# Fitting an antibody Fv to a DinB-like protein

A tryptophan on a target helix sat at the heart of this site, with three hydrophobic heavy-chain side chains gathered around it. The target was a DinB-like domain-containing protein from Adhaeribacter, and the binder was an antibody Fv. All structures and outcomes here were computed, and none came from an assay.

Target sequence: MANEYLDDTLHEIGLITKKVQAEFGRLSAGQLNWKPAEDSWSISQCLDHIIKTNHQYFPVFEAVSQGRKKRTIWEMLPVLPGFWGRMMLKALSSTSKKYKSPAIFRPSVSNIPDSIVADFVRHQQNLTRLIKATDHVNHEKTIVTSPASFLITYTLKDCINICAVHEERHFLQAKRVMKQKGFPGQPVTA

Starting Fv: VH: QVQLQQSGAEVKKPGSSVKVSCKASGGDFDGSIFSWVRQAPGQGLEWMGGIFPALGIINYAQKFQGRVTITADESTSTAYMELSSLRSEDTAVYYCAQLVILADYEEYWGKGTLVTVSS VL: SYVLTQPPSASGTPGQRVAISCSGSNSKVGGLPVHWYQQLPGAAPKLLIYSNNQRPSGVPDRFSGSNSGTSASLAISRLQSEDEADYYCAAEDGTIPAEVFGGGTKVTVL

Folding the sequences together gives this model.
């Protein structure tokens, strides 16, 4: 890739896709939609959240790839991209802080179709295709805005790395659901 | 509902200054933007200025430029607004607002501090 | 530096839809994020809508916002008695932090 960091980052996204298939691909709809508590997400909700969150960035990736991306006034402020890039990556690596998800990123509240694993794989293929289509611009000098807030700006490099870290975080959350007491079809634990 | 803690009501004479404090909510001070908004009796909201402490960015409304000073103290998680050269038309409730952008744009408000300017 | 204009009042009966406009004096409202605030009698303002159409957690879905490029609008569907309040639009002016408030709209529920 012209942007060398993409070799590692796209590899990580690909690994997450393979892990999702391996860990969740043979689960039933009941297992996929099982919630450990009323205020906790199911495996399906974790995957749906990843899809909905990444999907909000697709218009940005398309605009960049087509040479249509124009800087906003806030993207022109040189101090903001470095700050928000660091803050977002730090927040996503923290296990002790809980942030409320914006409504545009929240998973569906009801049962999600048992095709969610296949939908996730298709989503990851689209995500990878769109990211690769941006490789002709310098990702360290291209500034983009989070769909969550006009104030949250960062480099395209940080944006894409945030997507990968965010996917890993929610993949691990989904794996923990399988290990909860009462998960359907688990080996007897107590 | 979370309410920011603001300093108490004050009665001031024309020509003096007032300094209002605002204690931040939770541990999100570093990622917060603080705004000061006033409301004169029976009037609308008027933005006075704000501060993004983590980046050292401070902006004031043109109307208050030269009379208002906004500061923040990270060690006490407190924002301050000082208005000088007070006039009777500065009689208002002064609100502090803390915006936590990473928390779905959550914004916490104080109950307001009444500042009365009378001779 | 610029003025946001709102109607001074609006009214409706319970169950109706009420809309409040917000227009700028010298800038395209559609080019800048617009926020909406609710102020109940005797209370501090509360953020109702941010960035034109985003609802913070806890705001009912009967509140919606839009921005058409010439004006912003707040809509209250299924109007309820507790919606009787003052409503303010606010716009970013391109600096940080900075906001400009509209004059406010008093909504009366008949």
């Amino acid at each position: 890739m012209a942007n060398e960091y993409l070799d590692d980052t796209l590899h990580e996204i690909g690994l997450i896709t393979k892990k999702v298939q391996a860990e969740f691909g043979r689960l039933s709809a009941g297992q996929l939609n099982w919630k450990p508590a009323e205020d906790s997400w199911s495996i399906s909700q974790c995957l749906d959240h990843i899809i909905k969150t990444n999907h909000q960035y697709f218009p940005v990736f398309e605009a960049v790839s087509q040479g249509r991306k124009k800087r906003t006034i806030w993207e022109m402020l040189p101090v903001l991209p470095g700050f928000w890039g660091r803050m977002m990556l730090k927040a996503l690596s923290s296990t002790s802080k809980k942030y409320k998800s914006p409504a545009i990123f929240r998973p569906s509240v009801s049962n999600i179709p048992d095709s969610i694993v296949a939908d996730f794989v298709r989503h990851q293929q689209n995500l990878t295709r769109l990211i690769k289509a941006t490789d002709h611009v310098n990702h360290e000098k291209t500034i983009v805005t989070s769909p969550a807030s006009f104030l949250i700006t960062y480099t395209l490099k940080d944006c894409i790395n945030i997507c990968a870290v965010h996917e890993e975080r929610h993949f691990l959350q989904a794996k923990r659901v399988m290990k909860q007491k009462g998960f359907p079809g688990q080996p007897v634990t107590a | 509902q979370v309410q920011l803690q603001q300093s108490g009501a004050e009665v001031k004479k024309p020509g003096s200054s007032v300094k209002v404090s605002c204690k931040a909510s939770g541990g999100d001070f570093d990622g917060s933007i603080f705004s000061w908004v006033r409301q004169a009796p029976g009037q609308g909201l008027e933005w006075m200025g704000g501060i993004f402490p983590a980046l050292g960015i401070i902006n004031y409304a043109q109307k208050f430029q030269g009379r208002v000073t906004i500061t923040a103290d990270e060690s006490t998680s407190t924002a301050y607004m000082e208005l000088s050269s007070l006039r009777s038309e500065d009689t208002a409730v002064y609100y502090c607002a803390q915006l936590v952008i990473l928390a779905d744009y959550e914004e916490y408000w104080g109950k307001g501090t009444l500042v009365t300017v009378s001779s | 530096s610029y003025v946001l204009t709102q109607p001074p009042s609006a009214s409706g009966t319970p169950g109706q839809r009420v809309a409040i406009s917000c227009s700028g004096s010298n800038s395209k409202v559609g080019g800048l994020p617009v926020h909406w605030y609710q102020q109940l009698p005797g209370a501090a303002p509360k953020l109702l809508i941010y960035s034109n159409n985003q609802r913070p957690s806890g705001v009912p879905d009967r509140f919606s916002g839009s921005n058409s490029g010439t004006s912003a609008s707040l809509a209250i569907s299924r109007l309820q008695s507790e919606d009787e309040a003052d409503y303010y639009c606010a716009a970013e002016d391109g600096t940080i932090p900075a906001e400009v408030f509209g004059g406010g709209t008093k909504v009366t529920v008949l």

H: and L: mark the binder's heavy and light chains, and unprefixed residues, such as that tryptophan, Trp84, belong to the target. Numbering is sequential along each chain.

## 1. H:I57N and H:Y105P

Following H:I57N and H:Y105P, the binder was predicted to bind far less tightly than the starting design, which remained the lead. H:Tyr105 in CDR-H3 had rested on Ser149, while H:Ile57 only grazed Val79. The variant could not be placed reliably, but proline may have both removed useful surface and distorted the loop.

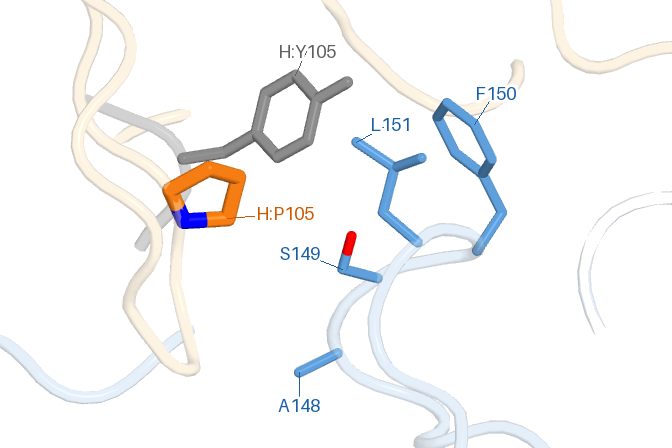
H:Y105P overlaid on the earlier pose, with the old side chain gray, the new one orange, and target residues Ala148 to Leu151 blue. In every panel, a dashed line is a polar contact in that particular model; the text follows the consensus of the predictions, so the two can differ.

## 2. L:P33H, L:E92T and L:I96P

Benchmarked against the current lead, the L:P33H, L:E92T and L:I96P variant ranked far lower for predicted binding. The original residues had together covered Trp74, Leu77, Phe150 and Leu151. No dependable complex emerged, perhaps because so much packing against this hydrophobic patch changed at once.

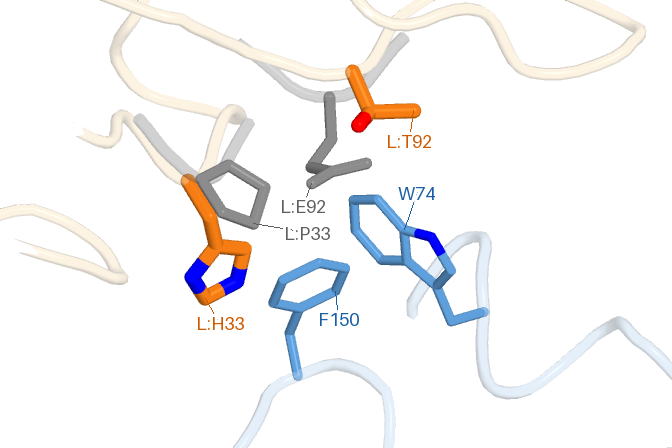
L:E92T and L:P33H overlaid on the earlier pose, beside Trp74 and Phe150.

## 3. H:I101Y and L:S57Q

With H:I101Y and L:S57Q, predicted affinity fell sharply. H:Ile101 had nestled against Trp84, Leu151 and Ile152, and L:Ser57 had hydrogen-bonded to Arg106. Both replacements are larger, so crowding was plausible, although the new pose was too uncertain to confirm it.

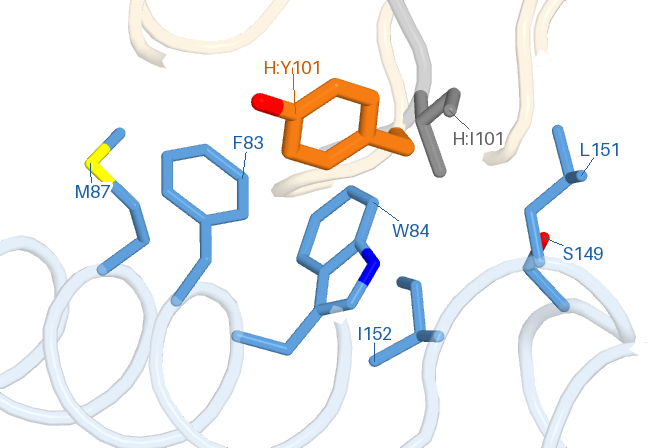
H:I101Y among target residues including Trp84, Leu151 and Ile152.

## 4. H:L55E and H:A103G

After H:L55E and H:A103G, the binder was expected to hold the target much less tightly. H:Leu55 in CDR-H2 had lain against Val79 and Phe83, whereas H:Ala103 only brushed Tyr99 and Lys100. A carboxylate on that greasy helix face was a likely cost, though there was no trustworthy pose to check.

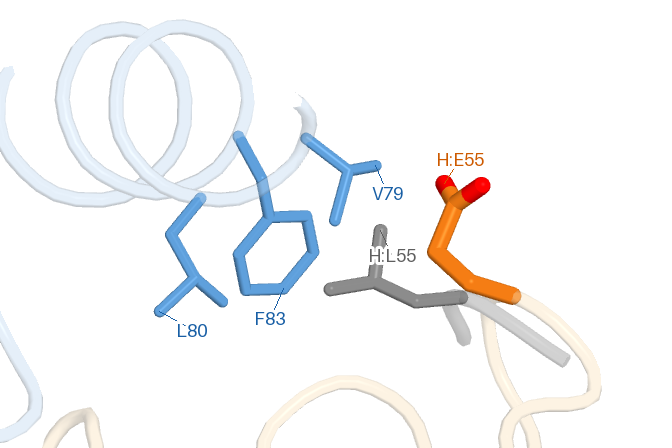
H:L55E overlaid on the earlier pose, near Val79, Leu80 and Phe83.

## 5. H:E106K, L:E92I and L:I96V

Against the current lead, the H:E106K, L:E92I and L:I96V variant ranked far lower for computed binding. H:Glu106 had formed a salt bridge with Lys100, so reversing its charge may have introduced repulsion. The light-chain pair had contacted the patch around Trp74 and Phe150, and with the new geometry unresolved, either could also have contributed.

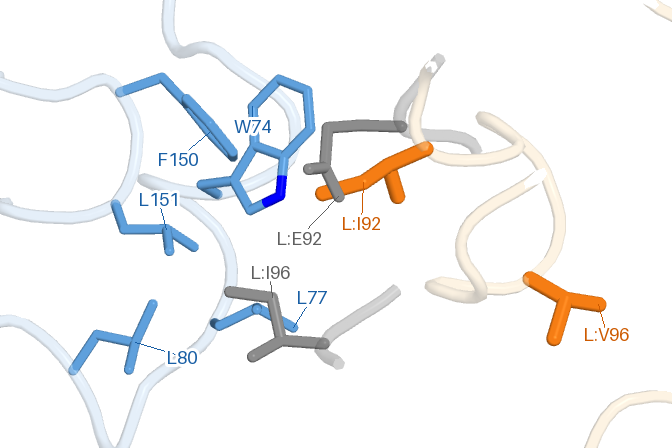
L:E92I and L:I96V overlaid on the earlier pose, near Trp74, Leu77, Phe150 and Leu151.

## 6. H:G27L, H:D104E and L:Y50E

With H:G27L, H:D104E and L:Y50E, modelled affinity dropped steeply. H:Asp104 had paired with Arg106 and leaned on Lys100 and Pro102. Framework residue L:Tyr50 had skimmed Pro102 and Ala148, and H:Gly27 had no consistent partner. Without a credible new pose, these contacts did not identify the cause.

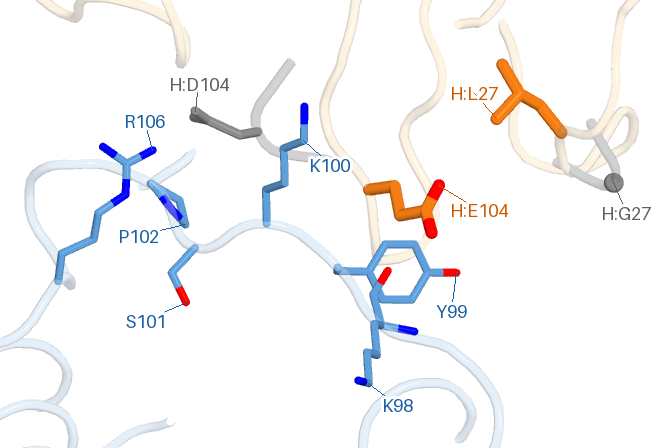
H:D104E and H:G27L overlaid on the earlier pose, with Lys98 to Pro102 and Arg106.

## 7. H:D30E, H:G31T and H:D104E

Following H:D30E, H:G31T and H:D104E, the binder was predicted to bind more tightly and became the current lead. In CDR-H1, H:Asp30 and H:Gly31 had hardly reached the target. Now H:Glu30 lay against Met87 and formed a salt bridge with Lys90, while H:Thr31 met Trp84 and Met87.

H:Glu104 kept the Lys100 contact and Arg106 bridge but no longer pressed on Pro102, and the unchanged H:Leu102 gained Ala91. Longer reach toward the helix probably helped, although no mutation was tested alone. All three were carried forward.

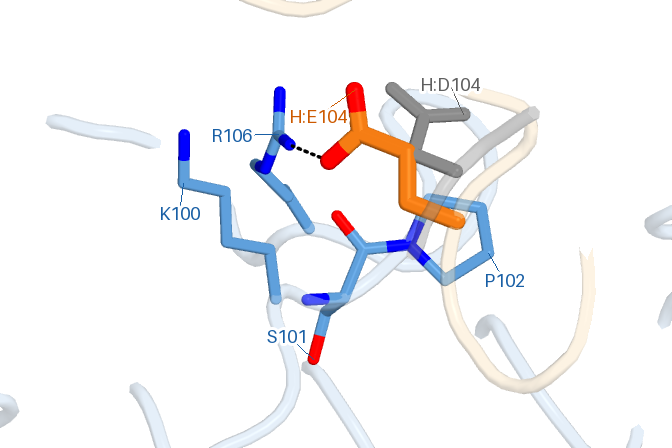
H:D104E beside Lys100, Ser101, Pro102 and Arg106.

## 8. H:E30Q, H:T31I and H:F52V

Compared with the new lead, the H:E30Q, H:T31I and H:F52V variant ranked far lower for predicted binding. Glutamine removed the charge that had paired with Lys90, isoleucine added bulk beside Trp84 and Met87, and valine replaced the ring that had covered Phe83 and Trp84. Any of these might have mattered, and no convincing pose was found.

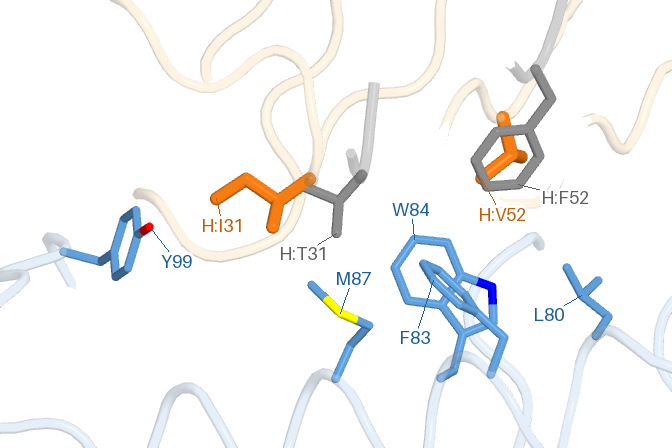
H:T31I and H:F52V near Phe83, Trp84 and Met87.

## 9. H:L102I, L:P33H and L:E92D

With H:L102I, L:P33H and L:E92D, computed affinity fell a long way. H:Leu102 had touched Trp84, Met87, Met88, Ala91 and Tyr99, and both light-chain residues had met Trp74 and Phe150. The new arrangement was uncertain, but isoleucine branches nearer the backbone and may have fitted poorly. L:P33H, shared with variant 2, was another suspect.

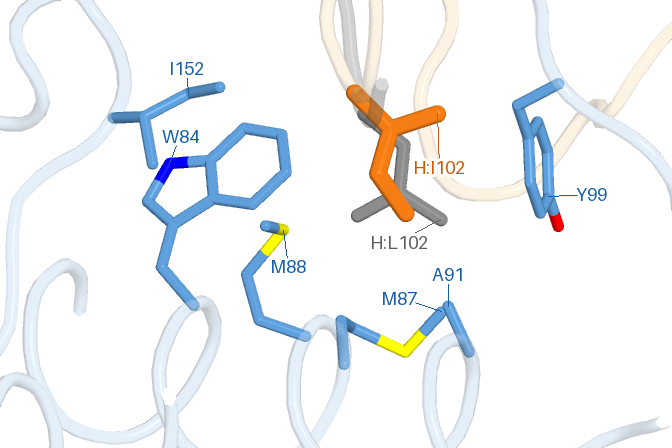
H:L102I among Trp84, Met87, Met88, Ala91 and Tyr99.

## 10. H:L102V and L:Y50W

After H:L102V and L:Y50W, the binder was expected to bind far less tightly. Valine may have been too short to span the leucine's site between Trp84 and Tyr99, while tryptophan added bulk near Pro102 and Ala148. Neither idea could be checked against a reliable complex.

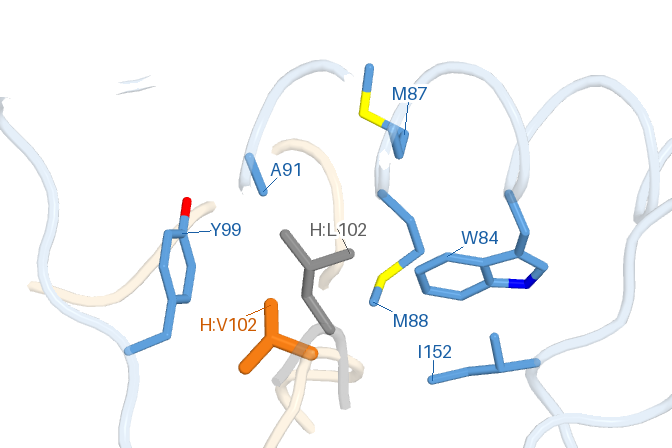
H:L102V with Trp84, Met87, Met88, Ala91 and Tyr99.

## 11. H:A54V and L:R55W

Benchmarked against the current lead, the H:A54V and L:R55W variant ranked lower for modelled binding. H:Val54 sat on Phe83 as alanine had, and L:Trp55, like arginine, only grazed the target's Ala103. Elsewhere, H:Glu104 lost its salt bridge to Arg106, which suggested an indirect cost with no new contact to offset it.

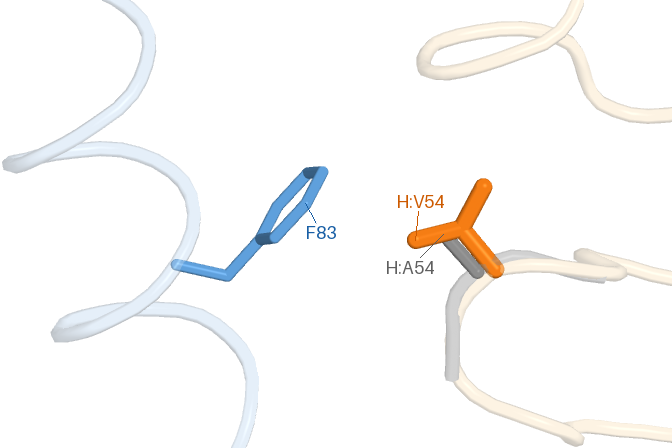
H:A54V beside Phe83.

## 12. H:I33Y, H:L55S and L:Y50I

With H:I33Y, H:L55S and L:Y50I, predicted affinity dropped sharply, and the binder's placement became unclear. H:Ile33 had just reached Leu151, and L:Tyr50 was similarly peripheral. As in variant 4, a polar residue replaced the leucine on Val79 and Phe83, consistent with a need for hydrophobic packing there.

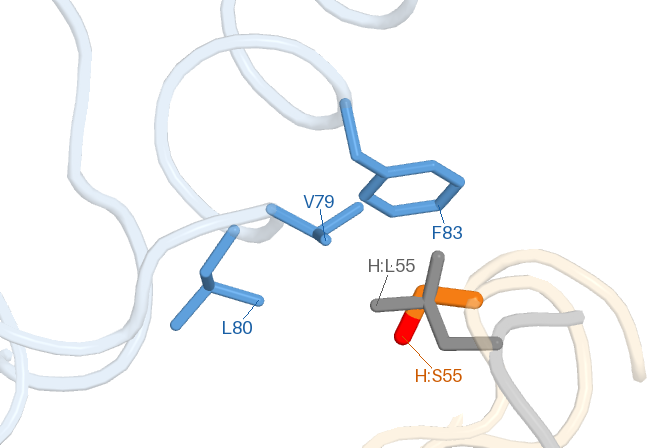
H:L55S near Val79, Leu80 and Phe83.

## 13. H:G27W, L:Q54Y and L:T95I

Following H:G27W, L:Q54Y and L:T95I, binding was predicted to be much weaker. The original residues had made only glancing contact with Lys97, Ile104 and Trp74, respectively, and the variant gave no firm pose. All three replacements were bulkier, but the contacts did not explain so large a loss.

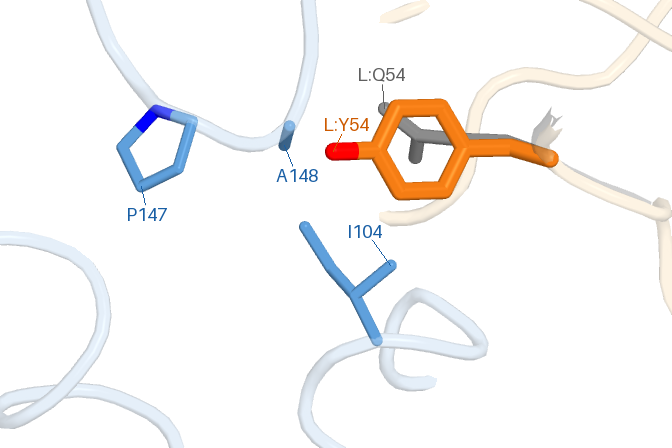
L:Q54Y near the target's Ile104, Pro147 and Ala148.

## 14. L:R55G and L:I96V

Set against the current lead, the L:R55G and L:I96V variant ranked lower for computed binding. L:Val96 retained isoleucine's partners, Trp74, Leu77 and Leu151, while L:Gly55 gave up a faint touch on the target's Ala103. Such similar contacts explained little, though thinner packing or a floppier CDR-L2 was possible.

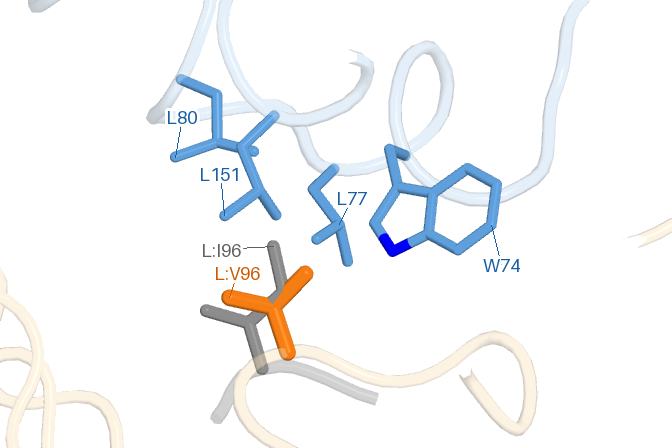
L:I96V with Trp74, Leu77, Leu80 and Leu151.

## 15. H:L99V and H:I101F

With H:L99V and H:I101F, modelled affinity fell steeply, leaving no reliable pose. H:Leu99 had only brushed Leu151, whereas H:Ile101 had fitted between Trp84, Leu151 and Ile152. Together with variant 3, this suggested that an aromatic ring suited that space poorly, although neither mutation at H:Ile101 was isolated.

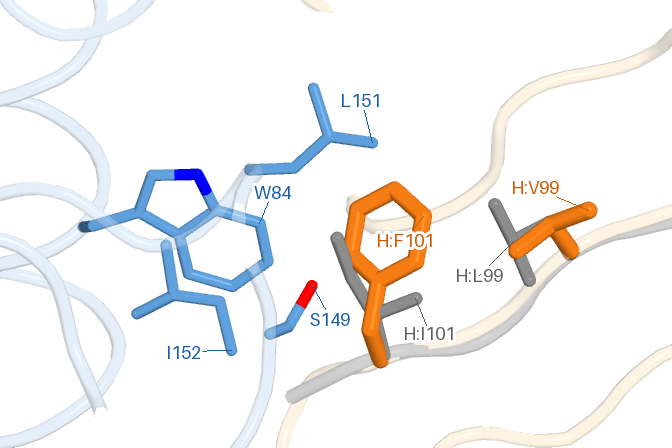
H:I101F and H:L99V beside Trp84, Ser149, Leu151 and Ile152.

## 16. H:A103G and H:Y105W

Following H:A103G and H:Y105W, the binder was predicted to bind far more tightly, and both mutations were kept. In the preceding lead, H:Tyr105 had merely skimmed Ser149 and Phe150. The broader ring of H:Trp105 settled against both and against Leu151, and L:His35 also gained contact with Phe150.

H:Gly103 traded alanine's packing on Tyr99 for light touches on Tyr99, Lys100 and Pro102, while neighbouring H:Glu104 gained a backbone-to-backbone hydrogen bond with Lys100. Glycine may have let the loop adjust as tryptophan covered more hydrophobic surface. Their shares could not be separated, but H:A103G was tolerated here, which pointed further toward H:L55E as the problem in variant 4.

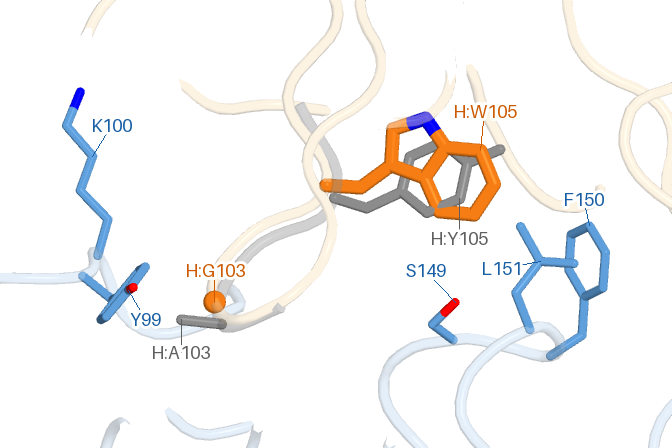
H:A103G and H:Y105W with Tyr99, Lys100, Ser149, Phe150 and Leu151.

## The resulting design and what the target wants

Variant 16 was the best design overall and ranked far above the start for predicted binding. It carried H:D30E, H:G31T, H:A103G, H:D104E and H:Y105W, with the light chain unchanged.

Final Fv: VH: QVQLQQSGAEVKKPGSSVKVSCKASGGDFETSIFSWVRQAPGQGLEWMGGIFPALGIINYAQKFQGRVTITADESTSTAYMELSSLRSEDTAVYYCAQLVILGEWEEYWGKGTLVTVSS VL: SYVLTQPPSASGTPGQRVAISCSGSNSKVGGLPVHWYQQLPGAAPKLLIYSNNQRPSGVPDRFSGSNSGTSASLAISRLQSEDEADYYCAAEDGTIPAEVFGGGTKVTVL

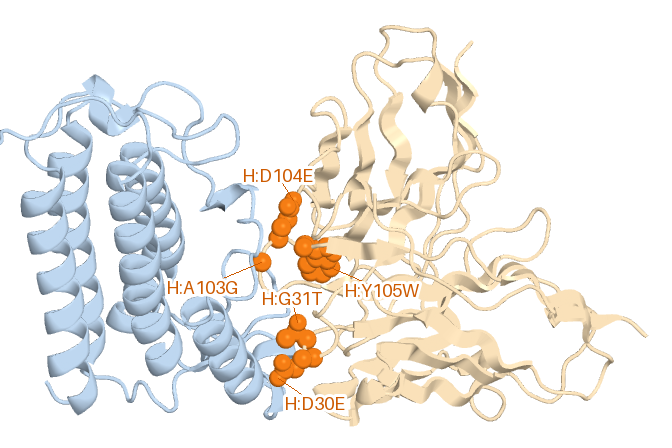
The whole final complex, with the target pale blue, the binder pale orange and side chains that differ from the start as orange spheres.

The predictions favored close, mostly hydrophobic packing around the Trp84 helix: an aromatic at H:Phe52, small side chains at H:Thr31 and H:Ala54, and aliphatic ones at H:Leu55, H:Ile101 and H:Leu102. On the patch formed by Trp74, Phe150 and Leu151, they favored the large ring of H:Trp105, supported by L:Leu32, L:Pro33, L:His35, L:Glu92 and L:Ile96. The basic rim was matched by acids, with H:Glu30 reaching Lys90 and H:Glu104, beside the flexible H:Gly103, reaching Arg106.

Because mutations always came in groups, the cautions are inferences. The predictions argued against polar replacements for H:Leu55, aromatics at H:Ile101, beta-branched residues at H:Leu102, proline in place of H:Trp105 and a positive charge facing Lys100. They also favored leaving the light-chain contacts and L:Tyr50 alone, and gave no support to adding bulk at H:Gly27 or along CDR-L2.